User: The target is a DUF2498 family protein from the Acinetobacter calcoaceticus/baumannii complex, possibly just one domain of it.
Target sequence: MKLVTKKQLLEIANEMAQQQDEYFEGLILDGVEVMGGNFIFTGQGFSDGKGNVNIEKWALVELIIKKIEPVLRANYIIVG
The starting binder is an antibody Fv, numbered sequentially along each chain.
Starting design: VH: EVQLVESGGGLVQPGGSLRLSCAASGFDVDIYSMHWVRQAPGKGLEWVASIFLPWSSISYADSVKGRFTISADTSKNTAYLQMNSLRAEDTAVYYCARGQNRSFAYWGQGTLVTVSS VL: DIQMTQSPSSLSASVGDRVTITCRASQSIRSSLAWYQQKPGKAPKLLIYSASILQSGVPSRFSGSRSGTDFTLTISSLQPEDFATYYCQQRRRRPFTFGQGTKVEIK

Predicted starting complex, target first:
């Protein structure tokens, strides 16, 4: 298990996300919290200009997180 | 400040081997993807190999598969390119680069590899 | 493999000219295209990523655009320091291919 800051974990997570077929330009993971032993991500790029969530983009983000979060959880601990 | 410094280039005969190093500072090689890109004299840029340690992902251009091996040593913060069975067409300046935003934002100054009998 | 066809191979221009360089991808790369500048004896320098986003520290006279699989780098008013070779690169799928380059020369 490697100790990382939230910023470092987000850099890894964004690179992993960019490698996924579901990735779309403009997706940025910009926050992470630990809840119940899992990483919970927040991000940008999946809402319209009025604050409404784009359901299709949201579904793509959930597919991406489902693929990357278990790998991140198995290898990293957030510190600081 | 992000810096990448390549070393290990030189003159080598066909069939020989050479190991290139890319010493990184200002960031950790186990956080960002690392890449090798080469440029034959007077020619364009050619991607050679990539490594992204967090996903254990490694990939190569077809022209070097089976002959070149990319690796990284986190304790030395250094990426490597082991080049075996070298050929005249491998003659090039070899750059290392750090990936960011689906691009190569940071580059070293390059190291020349000349494969000639 | 995704081929990147860059045009023109070279051009001559005067300071102050508007310069346009194009890159065509052989299949969709969405917006996963970068533009680099390279001067003789130097490493490439990133100008634009994600087709249209200007890298930090790059002058605003540089811009990028996408129409389908056609990508354009524009220099709105060419400066003496802009004489260089320009490359596009796709990073949608491995192998991460470059265009063959466009040399911009002073007229």
């Amino acid at each position: 298990m490697k100790l990382v800051t939230k910023k470092q974990l987000l850099e890894i997570a964004n690179e992993m996300a960019q490698q996924q077929d579901e990735y779309f330009e403009g997706l940025i993971l910009d926050g992470v919290e630990v809840m119940g032993g899992n990483f919970i991500f927040t991000g940008q790029g999946f809402s319209d200009g009025k604050g409404n969530v784009n359901i299709e983009k949201w579904a793509l983000v959930e597919l991406i997180i489902k693929k990357i979060e278990p790998v991140l959880r198995a290898n990293y601990i957030i510190v600081g | 400040e992000v810096q990448l410094v390549e070393s290990g280039g030189g003159l080598v005969q066909p069939g020989g081997s050479l190991r290139l190093s890319c010493a990184a500072s200002g960031f950790d090689v186990d956080i960002y993807s690392m890449h090798w890109v080469r440029q034959a004299p007077g020619k364009g840029l050619e991607w050679v190999a990539s490594i992204f340690l967090p996903w254990s992902s490694i990939s190569y251009a077809d022209s070097v598969k089976g002959r070149f091996t990319i690796s990284a040593d986190t304790s030395k913060n250094t990426a490597y390119l082991q080049m075996n069975s070298l050929r005249a067409e491998d003659t090039a300046v070899y750059y290392c680069a750090r990936g960011q935003n689906r691009s190569f934002a940071y580059w070293g100054q390059g190291t020349l590899v000349t494969v000639s009998s | 493999d995704i081929q990147m066809t860059q045009s023109p191979s070279s051009l001559s221009a005067s300071v102050g000219d508007r310069v346009t360089i194009t890159c065509r991808a052989s299949q969709s790369i969405r917006s996963s295209l970068a533009w680099y500048q390279q001067k003789p004896g130097k490493a490439p320098k990133l100008l634009i990523y994600s087709a249209s986003i200007l890298q930090s520290g790059v002058p605003s006279r540089f811009s990028g655009s996408r129409s389908g699989t056609d990508f354009t780098l524009t220099i709105s008013s060419l400066q003496p320091e802009d004489f260089a070779t320009y490359y596009c690169q796709q990073r949608r799928r491995r192998p991460f291919t470059f265009g063959q380059g466009t040399k911009v020369e002073i007229k």
Structures and outcomes here are all computed: any change in binding is predicted, and none has been measured. First, heavy-chain Asp30→Gln, in CDR-H1. Does it render the binder less effective at binding the target?

Advisor: Yes, less effective, by prediction. Asp30 forms a salt bridge with the target's Lys2; Gln30 keeps only a hydrogen bond to it. Losing the negative charge opposite a lysine probably explains the drop. The working design, meaning the best so far, keeps Asp30.

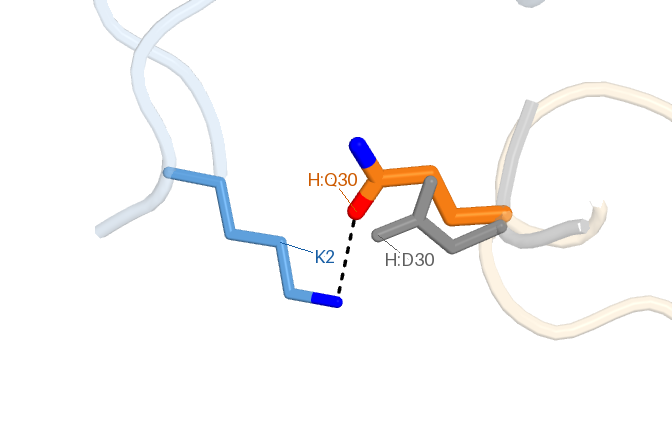
Close-up of heavy-chain Asp30→Gln beside the target's Lys2, with the old side chain gray, the new one orange and the target's residues blue. The close-ups each come from a single predicted structure, whose polar contacts are dashed; a bond that most other predictions lack is treated as absent in the text.

User: Next is heavy-chain Pro54→Val, in CDR-H2. Describe the change in predicted affinity resulting from it.

Advisor: Predicted affinity falls, and by a large margin. Pro54 rests against the target's Ile12, a greasy helix residue. The model can't place Val54 reliably, so there are no new contacts to read. Valine is hydrophobic too, which suggests that greasiness alone isn't enough here. Pro54 stays.

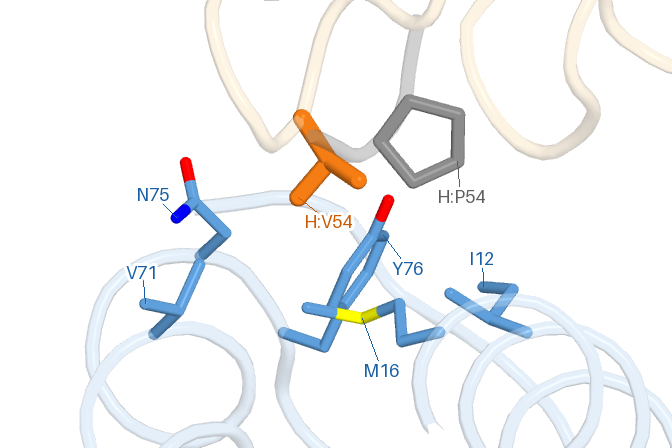
Close-up of heavy-chain Pro54→Val, with the target's Ile12, Met16, Val71, Asn75 and Tyr76.

User: Now a double swap, heavy-chain Tyr32→His/Trp55→Gln, one residue in CDR-H1 and one in CDR-H2. Does the variant weaken or strengthen the association of the binder with the target?

Advisor: Does neither, according to the prediction. Tyr32 touches the target's Glu11 and hydrogen-bonds to it; His32 keeps the touch without that bond. Trp55 lies against Met16 and Ile68, while the smaller Gln55 reaches only Met16. Elsewhere, the Ser33 backbone gains a hydrogen bond to Glu15, and light-chain Arg91 loses its salt bridge with that same residue. Gains and losses may cancel, but the pair can't show what each swap does alone. Neither is carried forward.

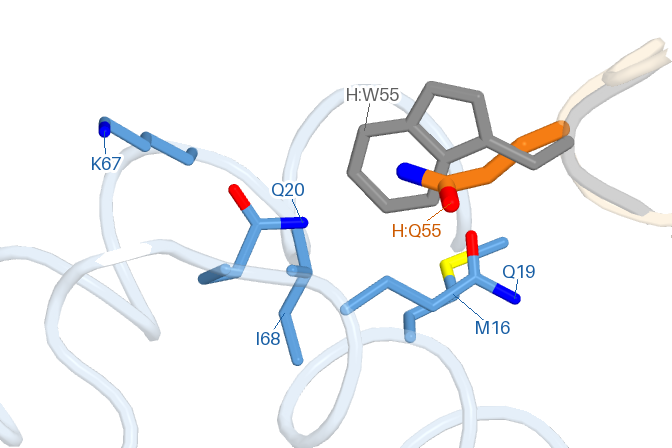
Close-up of heavy-chain Trp55→Gln, with the target's Met16, Gln19, Gln20, Lys67 and Ile68.

User: On the light chain, take Arg30→Lys in CDR-L1. How does it change affinity for the target?

Advisor: It probably leaves it unchanged. The Arg30 side chain hydrogen-bonds to the backbone of the target's Tyr23, and Lys30 has no lasting contact. Both carry a positive charge near an acidic loop, which may be why the lost bond costs so little. With no predicted gain, the working design keeps Arg30.

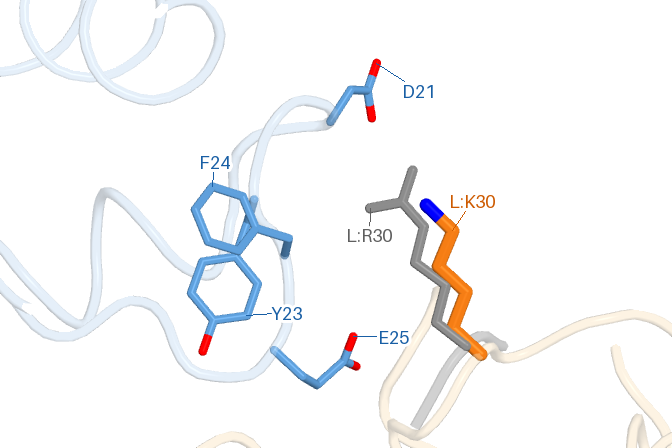
Close-up of light-chain Arg30→Lys, with the target's Asp21, Tyr23, Phe24 and Glu25.

User: Would it be possible for you to tell me how binding shifts, if at all, with the heavy-chain Trp55→Met/Arg102→Leu variant? That pairs CDR-H2 with CDR-H3.

Advisor: It shifts downward in the prediction. Met55 still meets the target's Met16 but no longer Ile68. Arg102 lies against Gln18 and Tyr23, and its side chain bonds to the Gln18 backbone; Leu102 keeps both neighbors and bonds to Gln18 through its own backbone instead. The light-chain Ser32 backbone also gains a hydrogen bond to Glu25. The smaller surface at 55 could be part of the cost, but the swaps aren't separated. Both are dropped.

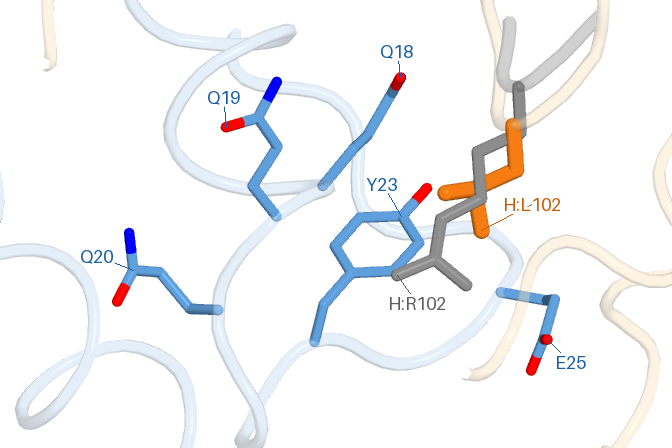
Close-up of heavy-chain Arg102→Leu, with the target's Gln18, Gln19, Gln20, Tyr23 and Glu25.

User: What happens to binding of the target when the binder carries heavy-chain Pro54→Trp/Arg102→Thr?

Advisor: Binding probably deteriorates, and badly. Pro54 gives up its place against the target's Ile12, and Arg102 its contacts with Gln18 and Tyr23. Neither replacement has a dependable position in the model, so the contacts can't say why, or which swap matters more. The working design is unchanged.

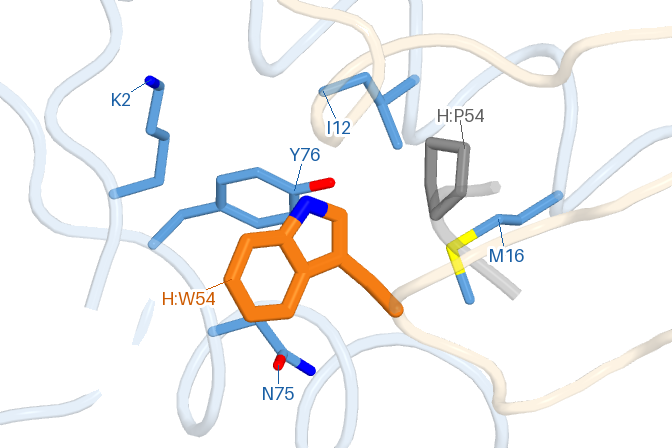
Close-up of heavy-chain Pro54→Trp, with the target's Lys2, Ile12, Met16, Asn75 and Tyr76.

User: Light-chain Ser50→Leu is in CDR-L2. Does it render the binder less effective at binding the target?

Advisor: Yes, less effective, by prediction. Ser50 only grazes the target's Glu25. Leu50 grazes Glu25 and Tyr23, without settling firmly on either. A greasy side chain beside an acid, with no firm hydrophobic partner, is a plausible reason. Ser50 stays.

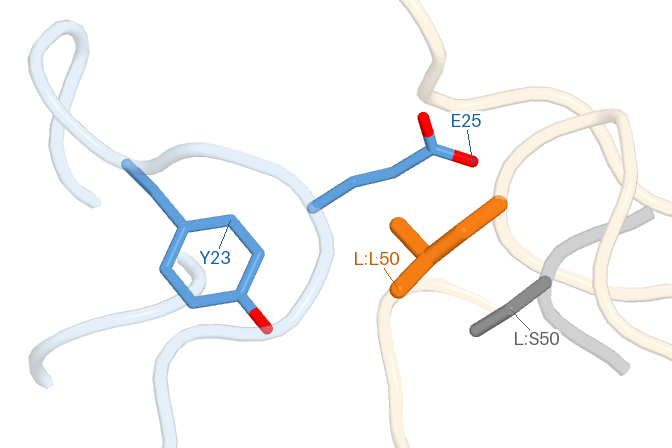
Close-up of light-chain Ser50→Leu, with the target's Tyr23 and Glu25.

User: Describe the change in predicted affinity resulting from heavy-chain Ser33→Asn/Arg102→Ser, in CDR-H1 and CDR-H3.

Advisor: Predicted affinity falls steeply. Ser33 hydrogen-bonds to the target's Glu15, and Arg102 holds Gln18 and Tyr23. The model is unsure where Asn33 and Ser102 go, so it offers no replacement contacts and no way to divide the blame. Both original residues remain.

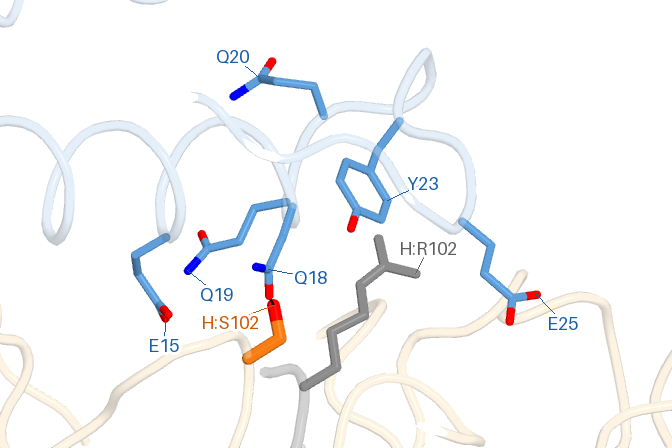
Close-up of heavy-chain Arg102→Ser, with the target's Glu15, Gln18, Gln19, Gln20, Tyr23 and Glu25.

User: Back to CDR-H2 with heavy-chain Pro54→Ser by itself. Does the variant weaken or strengthen the association of the binder with the target?

Advisor: It weakens it, and the predicted loss is large. Proline's contact with the target's Ile12 is gone, and Ser54 can't be placed with any certainty. A small polar side chain is a poor partner for isoleucine, which may contribute, though valine fared no better here. Pro54 is retained.

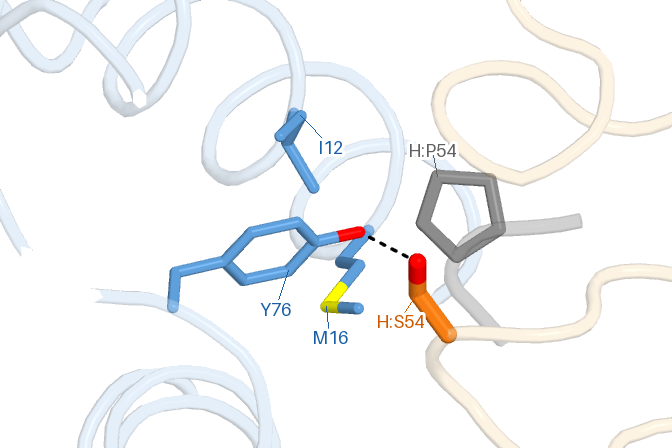
Close-up of heavy-chain Pro54→Ser, with the target's Ile12, Met16 and Tyr76.

User: Staying in that loop, how does heavy-chain Phe52→Pro/Ser57→Leu change affinity for the target?

Advisor: It probably lowers it a great deal. Phe52 lies against the target's Glu15 and Met16, while Ser57 makes only slight contact with Gln19. The model settles on no position for either new residue. Losing the large aromatic ring is the likelier cost, but that is a guess, since the two swaps came together. The working design keeps Phe52 and Ser57.

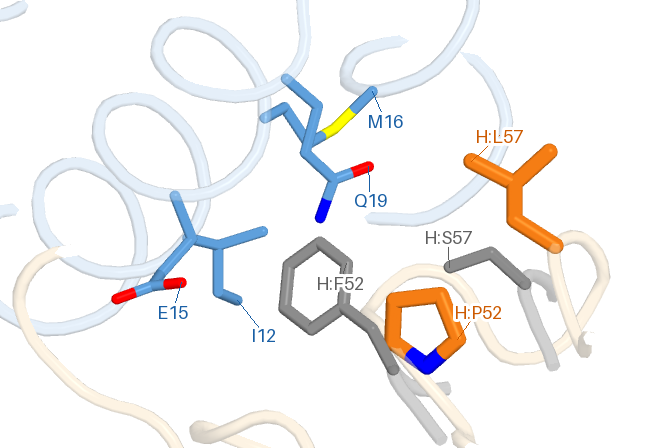
Close-up of heavy-chain Phe52→Pro/Ser57→Leu, with the target's Ile12, Glu15, Met16 and Gln19.

User: Would it be possible for you to tell me how binding shifts, if at all, with light-chain Arg92→Lys, in CDR-L3?

Advisor: It doesn't shift, as far as the prediction can tell. Arg92 has a glancing contact with the target's Asp21, and so does Lys92. Keeping the positive charge near an aspartate probably keeps things level. Arg92 stays in the working design.

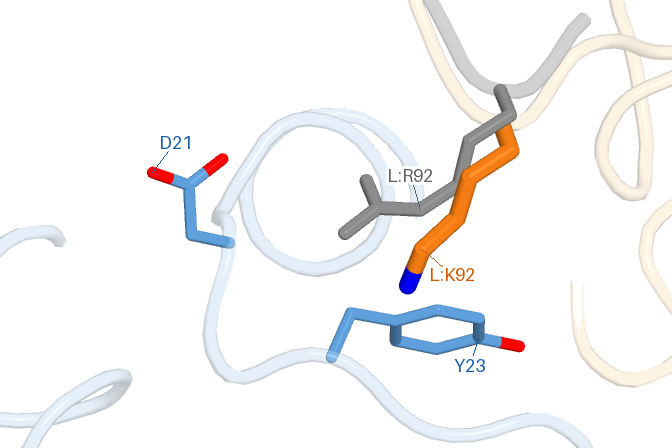
Close-up of light-chain Arg92→Lys, with the target's Asp21 and Tyr23.

User: What happens to binding of the target when the binder carries heavy-chain Ile31→Val with light-chain Ser50→Asn?

Advisor: Binding probably deteriorates. Ile31 rests on the target's Ile12; the slightly smaller Val31 touches Ile12 and Glu11. Asn50 makes fuller contact with Glu25 than Ser50 does, while light-chain Arg91 loses its salt bridge with Glu15. New contacts evidently don't guarantee a gain, and these don't show which swap hurts. Neither is kept.

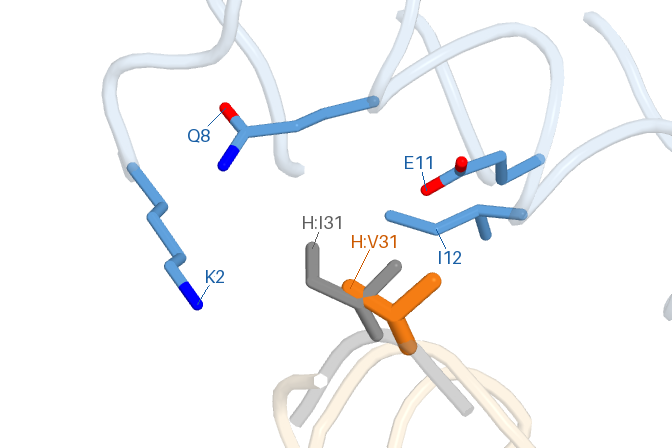
Close-up of heavy-chain Ile31→Val, with the target's Lys2, Gln8, Glu11 and Ile12.

User: Light-chain Ser31→Gly, in CDR-L1, removes a side chain altogether. Does it render the binder less effective at binding the target?

Advisor: No, more effective, by prediction. Ser31 lies against the target's Glu25, whereas Gly31 just brushes it. The contacts alone don't explain a gain; perhaps the smaller residue relieves crowding near that loop. Gly31 joins the working design.

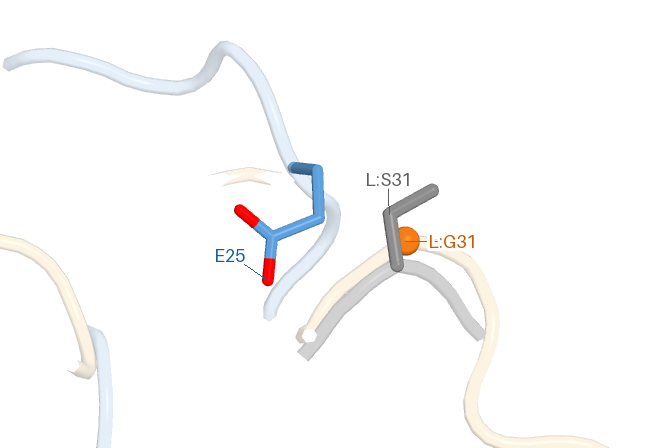
Close-up of light-chain Ser31→Gly beside the target's Glu25.

User: With Gly31 in place, describe the change in predicted affinity resulting from heavy-chain Asp30→Glu.

Advisor: Predicted affinity falls. Glu30 still forms the salt bridge with the target's Lys2, so charge isn't the whole story; the longer side chain may simply fit less well. Contacts shift elsewhere too: Phe52 leaves Ile12 for Gln19, and Arg102 loses a salt bridge with Glu25. Asp30 remains.

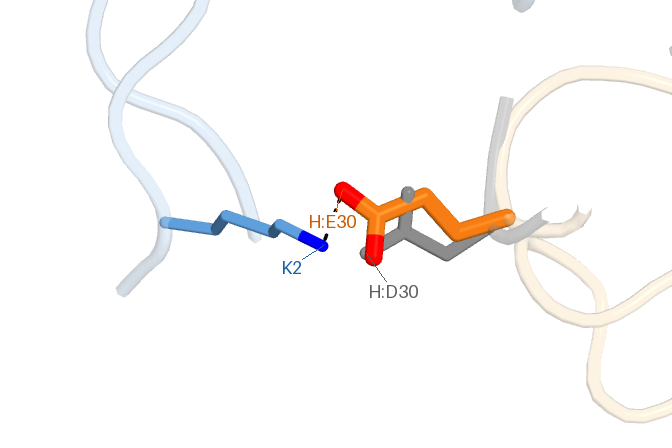
Close-up of heavy-chain Asp30→Glu beside the target's Lys2.

User: Now light-chain Arg91→Ala, in CDR-L3. Does the variant weaken or strengthen the association of the binder with the target?

Advisor: Does neither, by prediction. Arg91 has a salt bridge with the target's Glu15, and Ala91 has no lasting contact. Light-chain Arg30 and Arg92 also lose hydrogen bonds to the Asp21 backbone. That the result stays level suggests the bridge adds little overall. Arg91 is kept, as the swap offers no advantage.

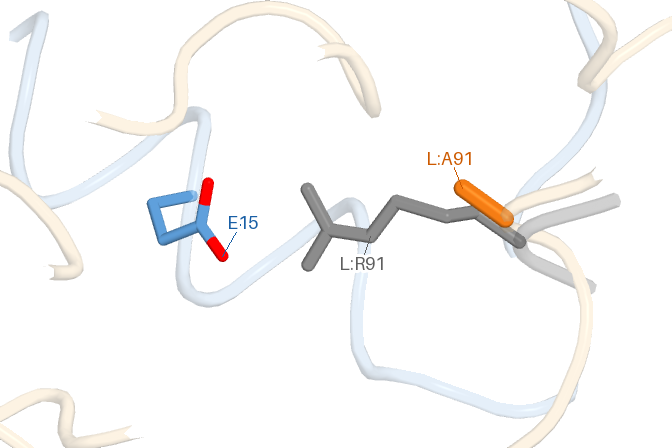
Close-up of light-chain Arg91→Ala beside the target's Glu15.

User: How does pairing heavy-chain Arg102→Gly with light-chain Leu33→Arg change affinity for the target?

Advisor: It probably raises it. Arg102 touches the target's Gln18 and Tyr23 and has a salt bridge with Glu25; Gly102 keeps just a backbone hydrogen bond to Gln18. Leu33 has no lasting contact, but Arg33 forms a salt bridge with Glu25 and a backbone hydrogen bond to it. Light-chain Arg66 also gains a salt bridge there. In effect, positive charge facing Glu25 moves from the heavy chain to the light chain, which may help, though the pair doesn't reveal each swap's share. Both enter the working design.

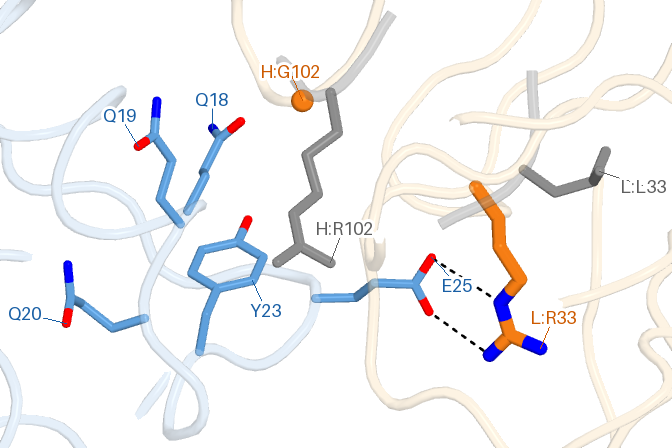
Close-up of heavy-chain Arg102→Gly with light-chain Leu33→Arg, with the target's Gln18, Gln19, Gln20, Tyr23 and Glu25.

User: On top of those, would it be possible for you to tell me how binding shifts, if at all, with heavy-chain Tyr32→His and light-chain Ser50→Met?

Advisor: It shifts upward, and the predicted gain is large. His32 stays against the target's Glu11, as Tyr32 was. Ser50 only skims the loop, whereas Met50 lies against Glu25, Gly26 and Ile28. Heavy-chain Trp55 also picks up Val71. Hydrophobic contact with Ile28, which Leu50 didn't make, is a reasonable explanation, but His32 arrived at the same time and may share the credit. Both are carried forward.

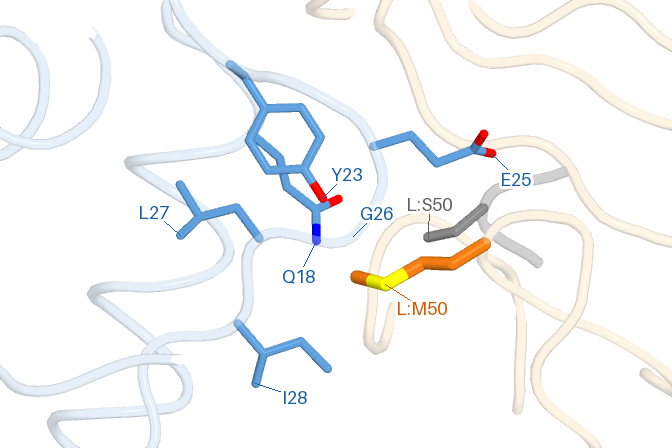
Close-up of light-chain Ser50→Met, with the target's Gln18, Tyr23, Glu25, Gly26, Leu27 and Ile28.

User: What happens to binding of the target when the binder carries light-chain Gly31→Ile/Arg33→Gln, both in CDR-L1?

Advisor: Binding probably deteriorates sharply. Gly31 only brushes the target's Tyr23 and Glu25, while Arg33 holds Glu25 through a salt bridge. Neither new residue has a trustworthy position. Bulk at 31 and lost charge at 33 could each do harm, and the pair doesn't separate them. Gly31 and Arg33 stay.

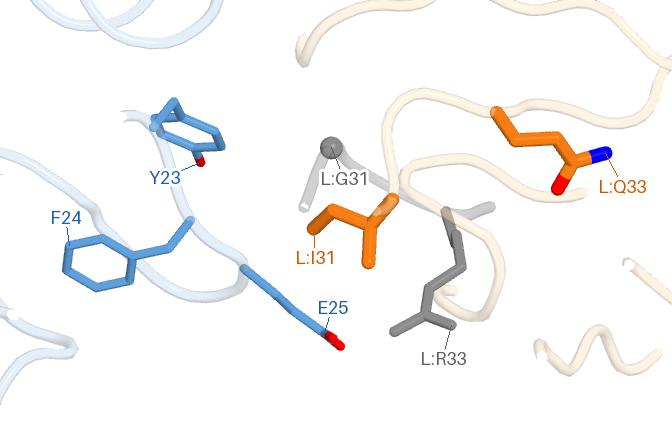
Close-up of light-chain Gly31→Ile/Arg33→Gln, with the target's Tyr23, Phe24 and Glu25.

User: Which design stands at the end?

Advisor: The one carrying heavy-chain Tyr32→His and Arg102→Gly with light-chain Ser31→Gly, Leu33→Arg and Ser50→Met. It is predicted to bind far better than the start.
Final design: VH: EVQLVESGGGLVQPGGSLRLSCAASGFDVDIHSMHWVRQAPGKGLEWVASIFLPWSSISYADSVKGRFTISADTSKNTAYLQMNSLRAEDTAVYYCARGQNGSFAYWGQGTLVTVSS VL: DIQMTQSPSSLSASVGDRVTITCRASQSIRGSRAWYQQKPGKAPKLLIYMASILQSGVPSRFSGSRSGTDFTLTISSLQPEDFATYYCQQRRRRPFTFGQGTKVEIK

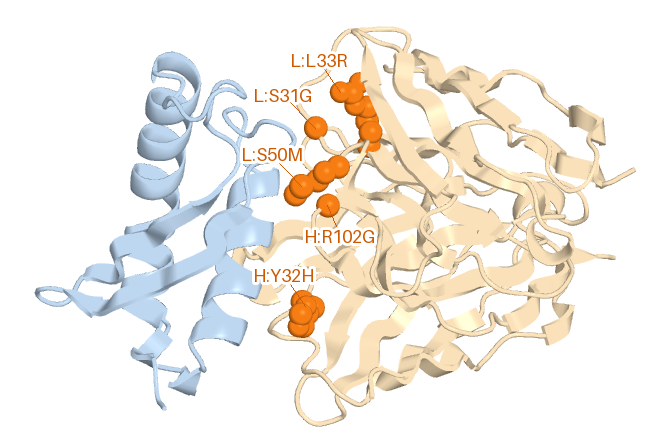
The whole final complex, target pale blue and binder pale orange, with the side chains that differ from the start shown as orange spheres.

User: So what does this target want from a binder?

Advisor: The predictions favor a greasy heavy-chain surface against the target's helices and a positively charged light chain around its acidic loop.

On the heavy chain, keep Asp30 for Lys2: glutamine loses the charge, and glutamate keeps it but still does worse. Keep Pro54 against Ile12, since valine and serine each cost a lot alone, as did tryptophan in a pair. Phe52 and Trp55 offer broad surface to Met16 and its neighbors. Replacing Phe52 went badly in a pair; Trp55 is less certain, as one paired swap was level and another worse. At 102, glycine is favored only alongside light-chain Arg33; leucine, threonine and serine all appeared in losing pairs.

On the light chain, glycine suits position 31, and arginine at 33 suits Glu25, though its share of the gain is unproven. Position 50 seems to want a side chain that settles against Ile28, as methionine does; leucine did worse, and asparagine was in a losing pair. Positions 30 and 92 accept lysine for arginine, and 91 tolerates alanine, so these look like places with some freedom.

Avoid disturbing Pro54, changing Asp30 even conservatively, or judging a swap by its number of contacts alone.